# Nanobody variants against a schistosome LAMTOR5

The target was late endosomal/lysosomal adaptor and MAPK and MTOR activator 5 (LAMTOR5) from Schistosomatidae.

Target sequence: METKLLGNLSRVSSNPKVTAVQCIDSDGLCIASHGTVNDQTAGVLSSIYKHAAGIEESSESPVLIIEFESKSSILCEVYGVLTVVHKNQ

Starting nanobody, numbered sequentially along the chain: QVQLQESGGGLVQPGGSLRLSCAASGFTLSDGIMYWVRQAPEKGLEWVSTISARRGNLYYADSVKGRFTVSRDNAKNTLYLQMNSLKPEDAAQYYCAKLARLSRYTYRFYRGQGTQVTVSS

Predicted structure:
């Protein structure tokens, strides 16, 4: 599991638009990452996902795109792990 | 045109109370999800509280439950954070933030410049 996760993170990180990838557990802790990641934001990203996804109670695992001033993040929860892909705009 | 301006920070003793305000312009507060987040020196950005759109459901981090209350005044388009029983660990730069829906799957995160809360004995 960990080896496949790290391999997938590395493959996604080779996309020139992607600046970082991170995986966040249900407690808001970053458990894996690739690229330049601000660990300080993991808890906020987890909170954003939980509350935004909760609006759509009928959806099990929505994919969300969060735009910031100069970057965007794609958020998707798979098997209880929130995967976040950070990209340049 | 979204603008958020926090105010009401300051120096307070442990056990004291403080009310933060967030004046919003360029949007109606009840149309979006609003957040309070904070950042202490050399620490990550920490989620504090959320108030949902329209329904106004309230959510709090475990570390502040029972002590902090988020509210909004739609007539003034202002979000508030009432902080009671303040502790030294609550000292931080506090930000209000809006998660605005741009489309079905895309949101924009806006935040203000923040207001400083200092708790000293």
């Amino acid at each position: 599991m960990e080896t496949k996760l790290l391999g997938n993170l590395s493959r996604v990180s080779s996309n020139p638009k992607v600046t970082a990838v991170q995986c966040i557990d249900s407690d808001g802790l970053c458990i894996a990452s690739h690229g330049t990641v601000n660990d300080q934001t993991a808890g906020v990203l987890s909170s954003i996902y939980k509350h935004a996804a909760g609006i759509e109670e009928s959806s099990e695992s929505p994919v969300l795109i969060i735009e910031f001033e100069s970057k965007s993040s794609i958020l998707c929860e798979v098997y209880g792990v929130l995967t976040v892909v950070h990209k340049n705009q | 045109q979204v603008q958020l301006q926090e105010s009401g920070g300051g120096l307070v003793q442990p056990g004291g109370s403080l009310r933060l305000s967030c004046a919003a312009s360029g949007f109606t507060l009840s149309d979006g999800i609003m957040y309070w987040v904070r950042q202490a020196p050399e620490k990550g950005l920490e989620w504090v509280s959320t108030i949902s759109a329209r329904r106004g459901n309230l959510y709090y981090a475990d570390s502040v439950k029972g002590r902090f209350t988020v509210s909004r005044d739609n007539a003034k388009n202002t979000l508030y954070l009432q902080m009671n029983s303040l502790k030294p660990e609550d000292a931080a730069q506090y930000y209000c933030a809006k998660l605005a829906r741009l489309s079905r799957y895309t949101y924009r995160f806006y935040r203000g410049q923040g207001t400083q809360v200092t708790v000293s004995s």

However plausible, all structures and binding effects given here were computed, not measured.

## 1. Mutant Y105G

Binder Y105, in CDR3, was hydrogen-bonded backbone to backbone with target I65. Replacing it with glycine greatly reduced predicted binding, and the starting design remained the baseline. The mutant had no reliable placement on the target. Glycine can form the same backbone bond, so added flexibility or the missing side chain was the likelier cause.

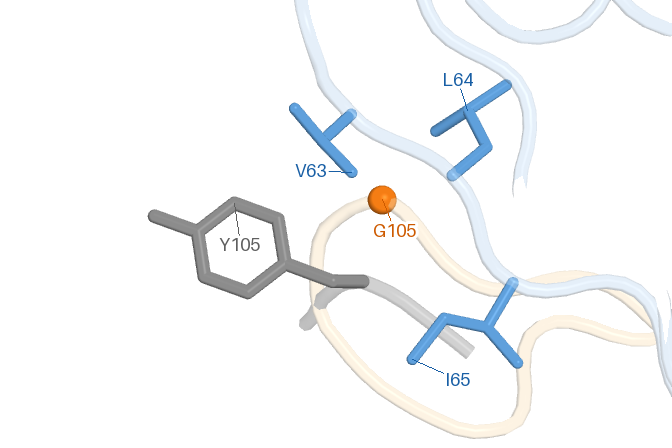
Y105G on the baseline pose near target V63, L64 and I65, with the old side chain in gray, the new residue in orange and the target in blue. The close-ups each come from a single predicted structure, whose polar contacts are dashed; the description keeps to bonds found in a majority of the models.

## 2. Mutant L29I, R104E

Neither binder L29 in CDR1 nor R104 in CDR3 touched the target consistently. Changed together, they came out far behind in the prediction, leaving the binding mode uncertain. No lost contact explained this. Charge reversal may have been unfavorable at a site containing target E56 and E67, or isoleucine may have disturbed CDR1.

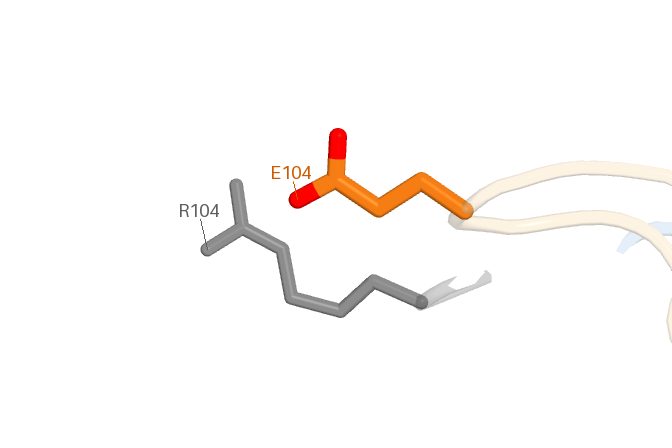
R104E on the baseline pose, with no target residue close enough to draw.

## 3. Mutant I33D

Binder I33 in CDR1 rested against I55 on a target helix. Aspartate here was predicted to weaken binding. Its contacts could not be assigned with confidence, but a charged group would probably pay for shedding water beside the nonpolar target I55.

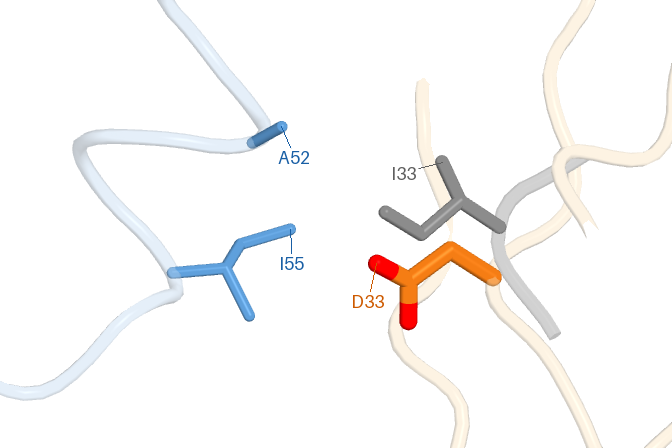
I33D with target A52 and I55.

## 4. Mutant S52T

This change added a methyl group to binder S52, a CDR2 residue without a regular target partner. The modelled interface improved, and the mutant became the baseline.

T52 only grazed target H51. Elsewhere, binder K43 met target Q40, binder T50 hydrogen-bonded to target S47, and binder Y105 reached target P62, while binder I33 lost contact with target I55. The benefit may have come from a small adjustment across the interface more than from the methyl contact itself.

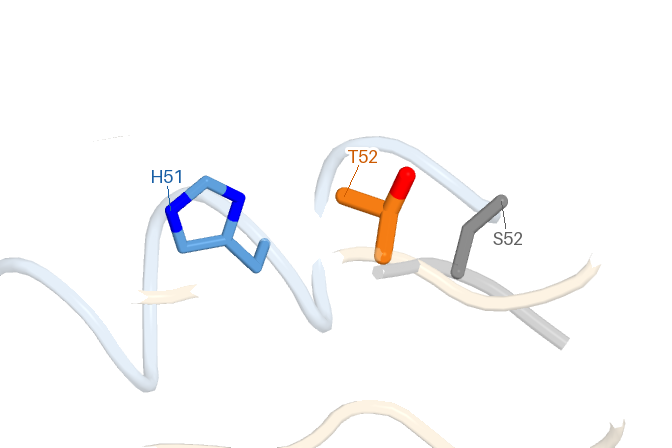
S52T with target H51.

## 5. Mutant T106Y, Y107K

Binder T106 lay against target I65 and E67. Its neighbor Y107 contacted target A52 and I66 and paired its backbone with target I65 and E67. The double change was predicted to be very harmful, and no dependable complex emerged. Lysine probably suited the nonpolar patch poorly, while losing the strand-favoring threonine may have loosened the pairing. The two effects were not separated.

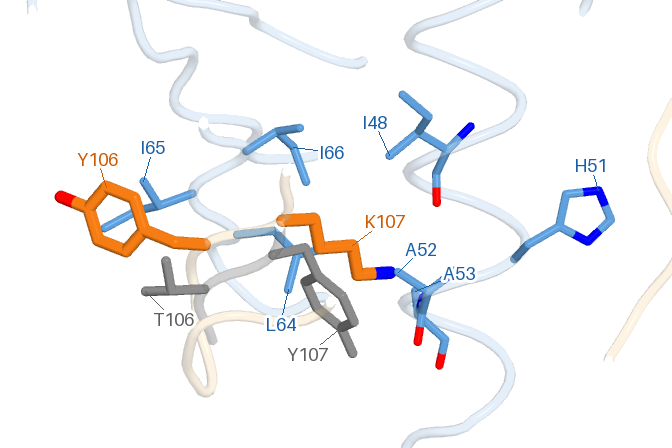
T106Y and Y107K on the baseline pose, with target residues including A52, I65 and I66.

## 6. Mutant T50F

In CDR2, binder T50 hydrogen-bonded to target S47 and sat against target H51. With phenylalanine, the modelled interface deteriorated sharply, and the nanobody could not be placed reliably. The ring lacked a hydroxyl and was probably too large for the space beside the helix.

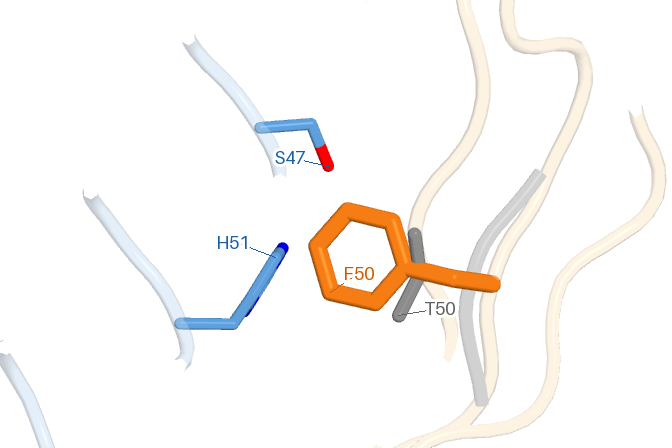
T50F on the baseline pose beside target S47 and H51.

## 7. Mutant G32Y, Y59W

Binder G32 in CDR1 had no persistent target contact, whereas Y59 in CDR2 leaned on target H51. This mutant came out ahead in the prediction, and both changes joined S52T in the baseline.

W59 covered target K50 as well as H51, while binder Y32 still lacked a partner. Binder Y35 gained packing and hydrogen bonds with target S47, and binder L99 lost contact with target I66. Wider coverage of the helix by the indole was a plausible reason, although Y32 could also have helped by stiffening CDR1.

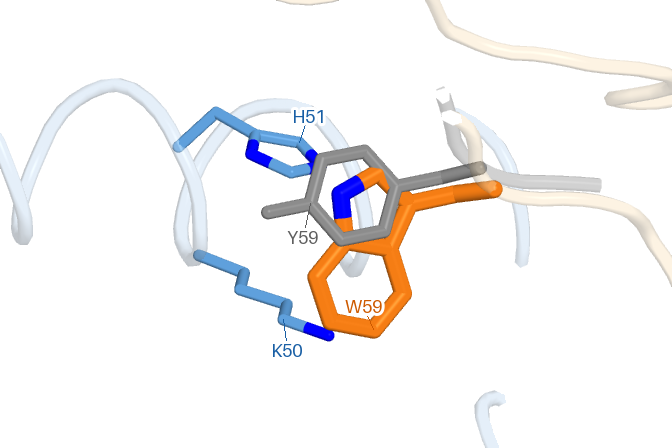
Y59W with target K50 and H51.

## 8. Mutant W59Q, F109M

Binder W59 spanned target K50 and H51. Binder F109 nestled against target V44, I48 and F68, with its backbone bonded to target E67. Replacing both rings severely reduced predicted binding and left no trustworthy pose. Flexible glutamine and methionine presumably matched these surfaces less well than flat aromatics, though either change could have dominated.

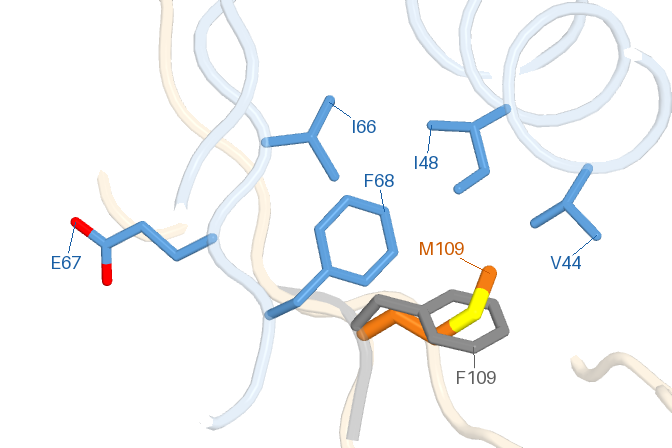
F109M on the baseline pose among target V44, I48, I66, E67 and F68.

## 9. Mutant Y105N

Asparagine replaced binder Y105, whose steady contact was still its backbone pairing with target I65. The mutant fell far behind the baseline in the prediction, and its contacts were unresolved. Asparagine is less flexible than glycine, so this suggested that tyrosine's bulk or its preference for extended strands also mattered.

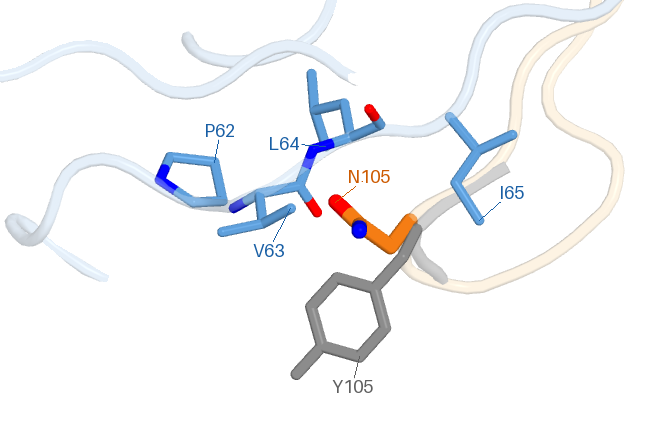
Y105N on the baseline pose near target P62, V63, L64 and I65.

## 10. Mutant Y105G

Glycine was tested again at binder Y105, the backbone partner of target I65, now alongside G32Y, S52T and Y59W. It was again predicted to weaken binding greatly, with no well-defined complex. The changes in the other loops apparently could not compensate for losing this tyrosine.

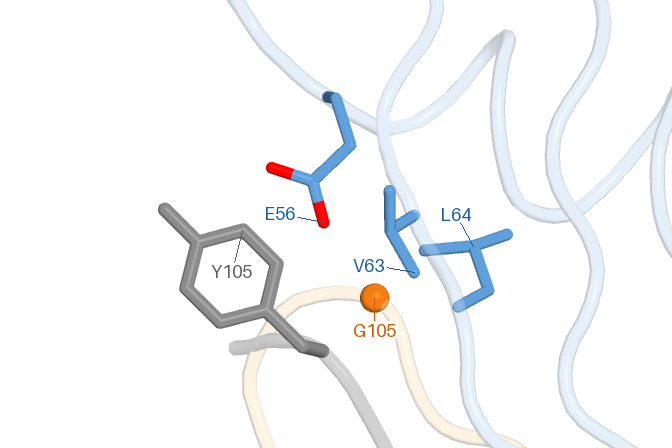
Y105G on the baseline pose near target E56, V63 and L64.

## 11. Mutant Y35D, Y105F

Binder Y35 packed against target S47 and I48, hydrogen-bonding to both backbones and to the serine side chain. Binder Y105 paired with target I65. The modelled interface deteriorated severely, and the mutant's position was uncertain. Phenylalanine kept the ring at 105, whereas aspartate shortened residue 35 and put a charge near target I48. Y35D was therefore the likelier cause, but neither change was tested alone.

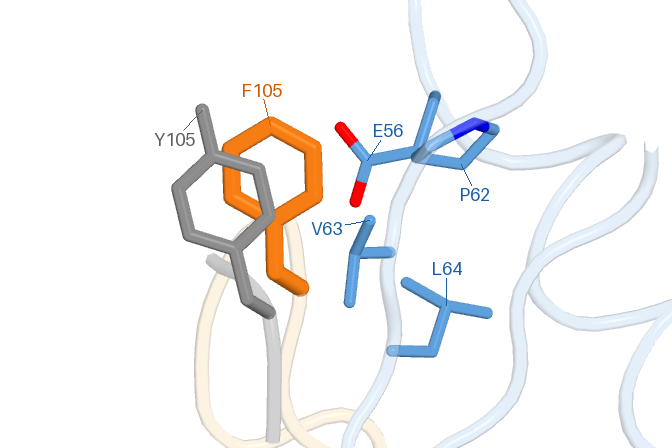
Y105F on the baseline pose near target E56, P62, V63 and L64.

## 12. Mutant A100S

Binder A100 in CDR3 made no lasting contact with the target. Serine left predicted binding essentially unchanged and was not carried forward. S100 also lacked a target partner, suggesting that a small added hydroxyl was tolerated but had little to contribute.

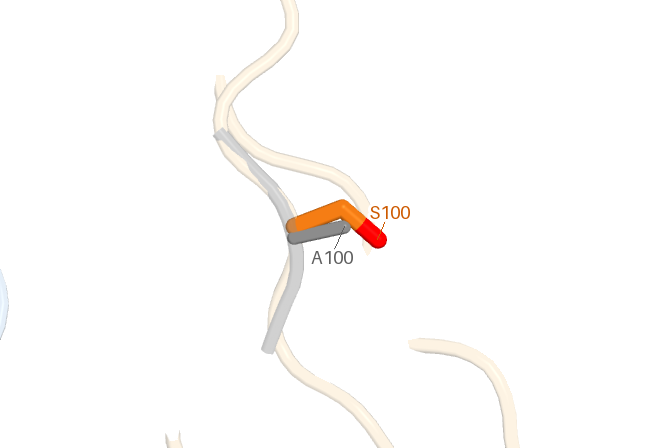
A100S, with no target residue near enough to show.

## 13. Mutant R104Y, Y107K

Binder R104 lightly brushed target E56. Binder Y107 lay against target A52, L64 and I66, hydrogen-bonded to the A52 backbone, and paired with target I65 and E67. Together the changes were predicted to be highly harmful, and no credible binding mode was found. Both mutants containing Y107K fared badly, consistent with a need for the ring in this nonpolar patch, although each carried a second change.

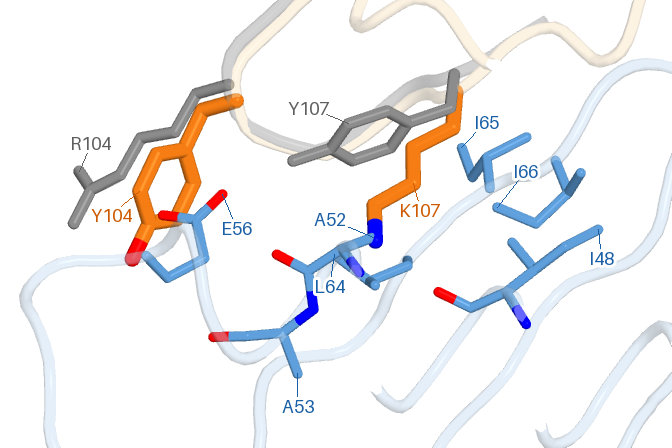
R104Y and Y107K on the baseline pose, with target residues including A52, E56, L64 and I66.

## 14. Mutant S103R

Arginine replaced binder S103, a CDR3 residue with no stable target contact. Predicted binding improved greatly, and the change entered the baseline.

R103 did not engage the target steadily either. However, binder Y105 gained packing against target E56 and L64 and a backbone hydrogen bond to E56, while binder T106 lost contact with target E67. The effect was probably indirect: arginine may have reshaped the loop or added longer-range attraction to the target's acidic residues.

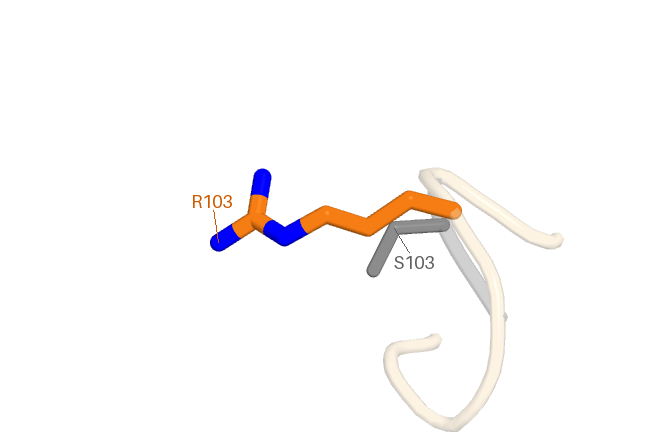
S103R, with no target residue within drawing distance.

## 15. Mutant I33H

In this baseline, binder I33 touched target H51 and I55. The histidine mutant came out far behind in the prediction. H33 retained only the I55 contact, and the nanobody shifted. Binder W47 gained contact with target H51, and binder Y105 with target E60 and the V63 backbone, but binder Y35 lost its packing and hydrogen bonds with target S47. As with aspartate, a more polar side chain seemed ill suited to this part of the helix.

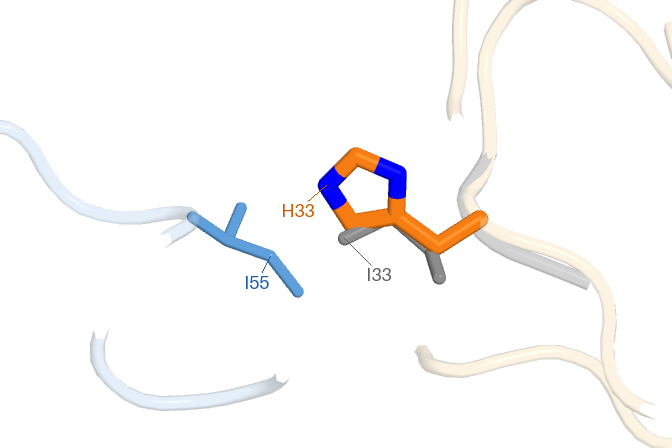
I33H beside target I55, with the baseline binder laid onto the mutant's pose.

## 16. Mutant R108K

Binder R108 lay against target E67 and formed a salt bridge with it. Lysine was predicted to weaken binding substantially, and the baseline was retained.

K108 kept the salt bridge and also touched target I65, but the binder moved. Binder Y95, L99 and Y105 gained contacts with target F68, A52 and E60, respectively. Meanwhile, binder I33 left target H51, and binder Y35 lost its hydrogen bonds to target S47. Charge alone appeared insufficient, and arginine's reach and flat guanidinium group may have helped maintain the orientation.

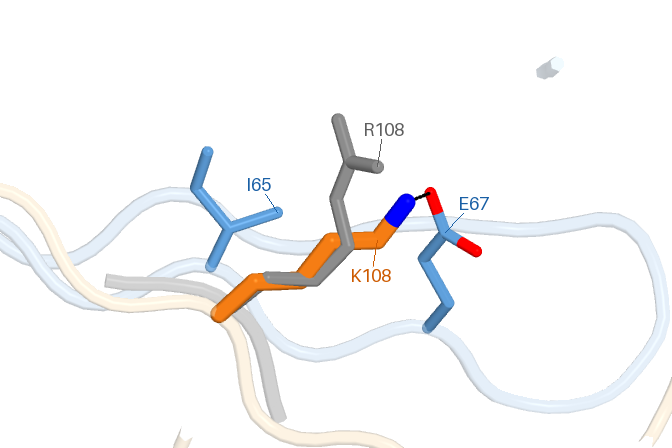
R108K beside target I65 and E67, with the baseline binder laid onto the mutant's pose.

## Final design and target preferences

Mutant 14 was the best design overall. It carried G32Y, S52T, Y59W and S103R and came out far ahead of the start in the prediction, with a confidently modelled interface.

Final sequence: QVQLQESGGGLVQPGGSLRLSCAASGFTLSDYIMYWVRQAPEKGLEWVSTITARRGNLWYADSVKGRFTVSRDNAKNTLYLQMNSLKPEDAAQYYCAKLARLRRYTYRFYRGQGTQVTVSS

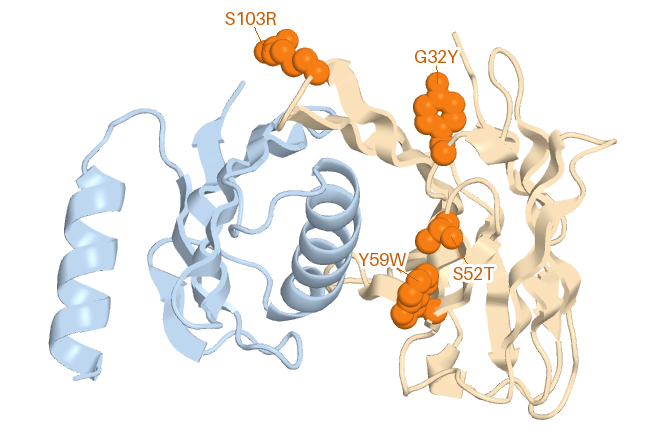
The final complex, with the target in pale blue, the binder in pale orange and side chains differing from the start as orange spheres.

The predictions favored a CDR3 that paired its backbone with target I65 and E67 and presented aromatic side chains at alternating positions. Binder Y105 covered target E56, P62 and L64, binder Y107 lay between the target helix and I66, and binder F109 met target I48 and F68. Arginines complemented the acidic residues, with binder R101 and R104 forming salt bridges to target E56, and binder R108 to target E67. Arginine was also favored at binder position 103, despite having no steady contact.

Along the target helix, the favored binder had nonpolar isoleucine at 33, hydrogen-bonding tyrosine at 35, compact threonines at 50 and 52, and a broad aromatic at 59. The evidence for positions 35, 59, 107 and 109 came from contacts and double mutants only. Binder framework residues K43, G44, E46 and W47 added contacts from target N38 to S47 but were never varied.

The predictions argued against aspartate or histidine at binder position 33, a bulky ring at 50, glycine or asparagine at 105, lysine at 108, and probably lysine at 107. Preserving a charge or the capacity for a backbone bond was not enough to preserve predicted binding.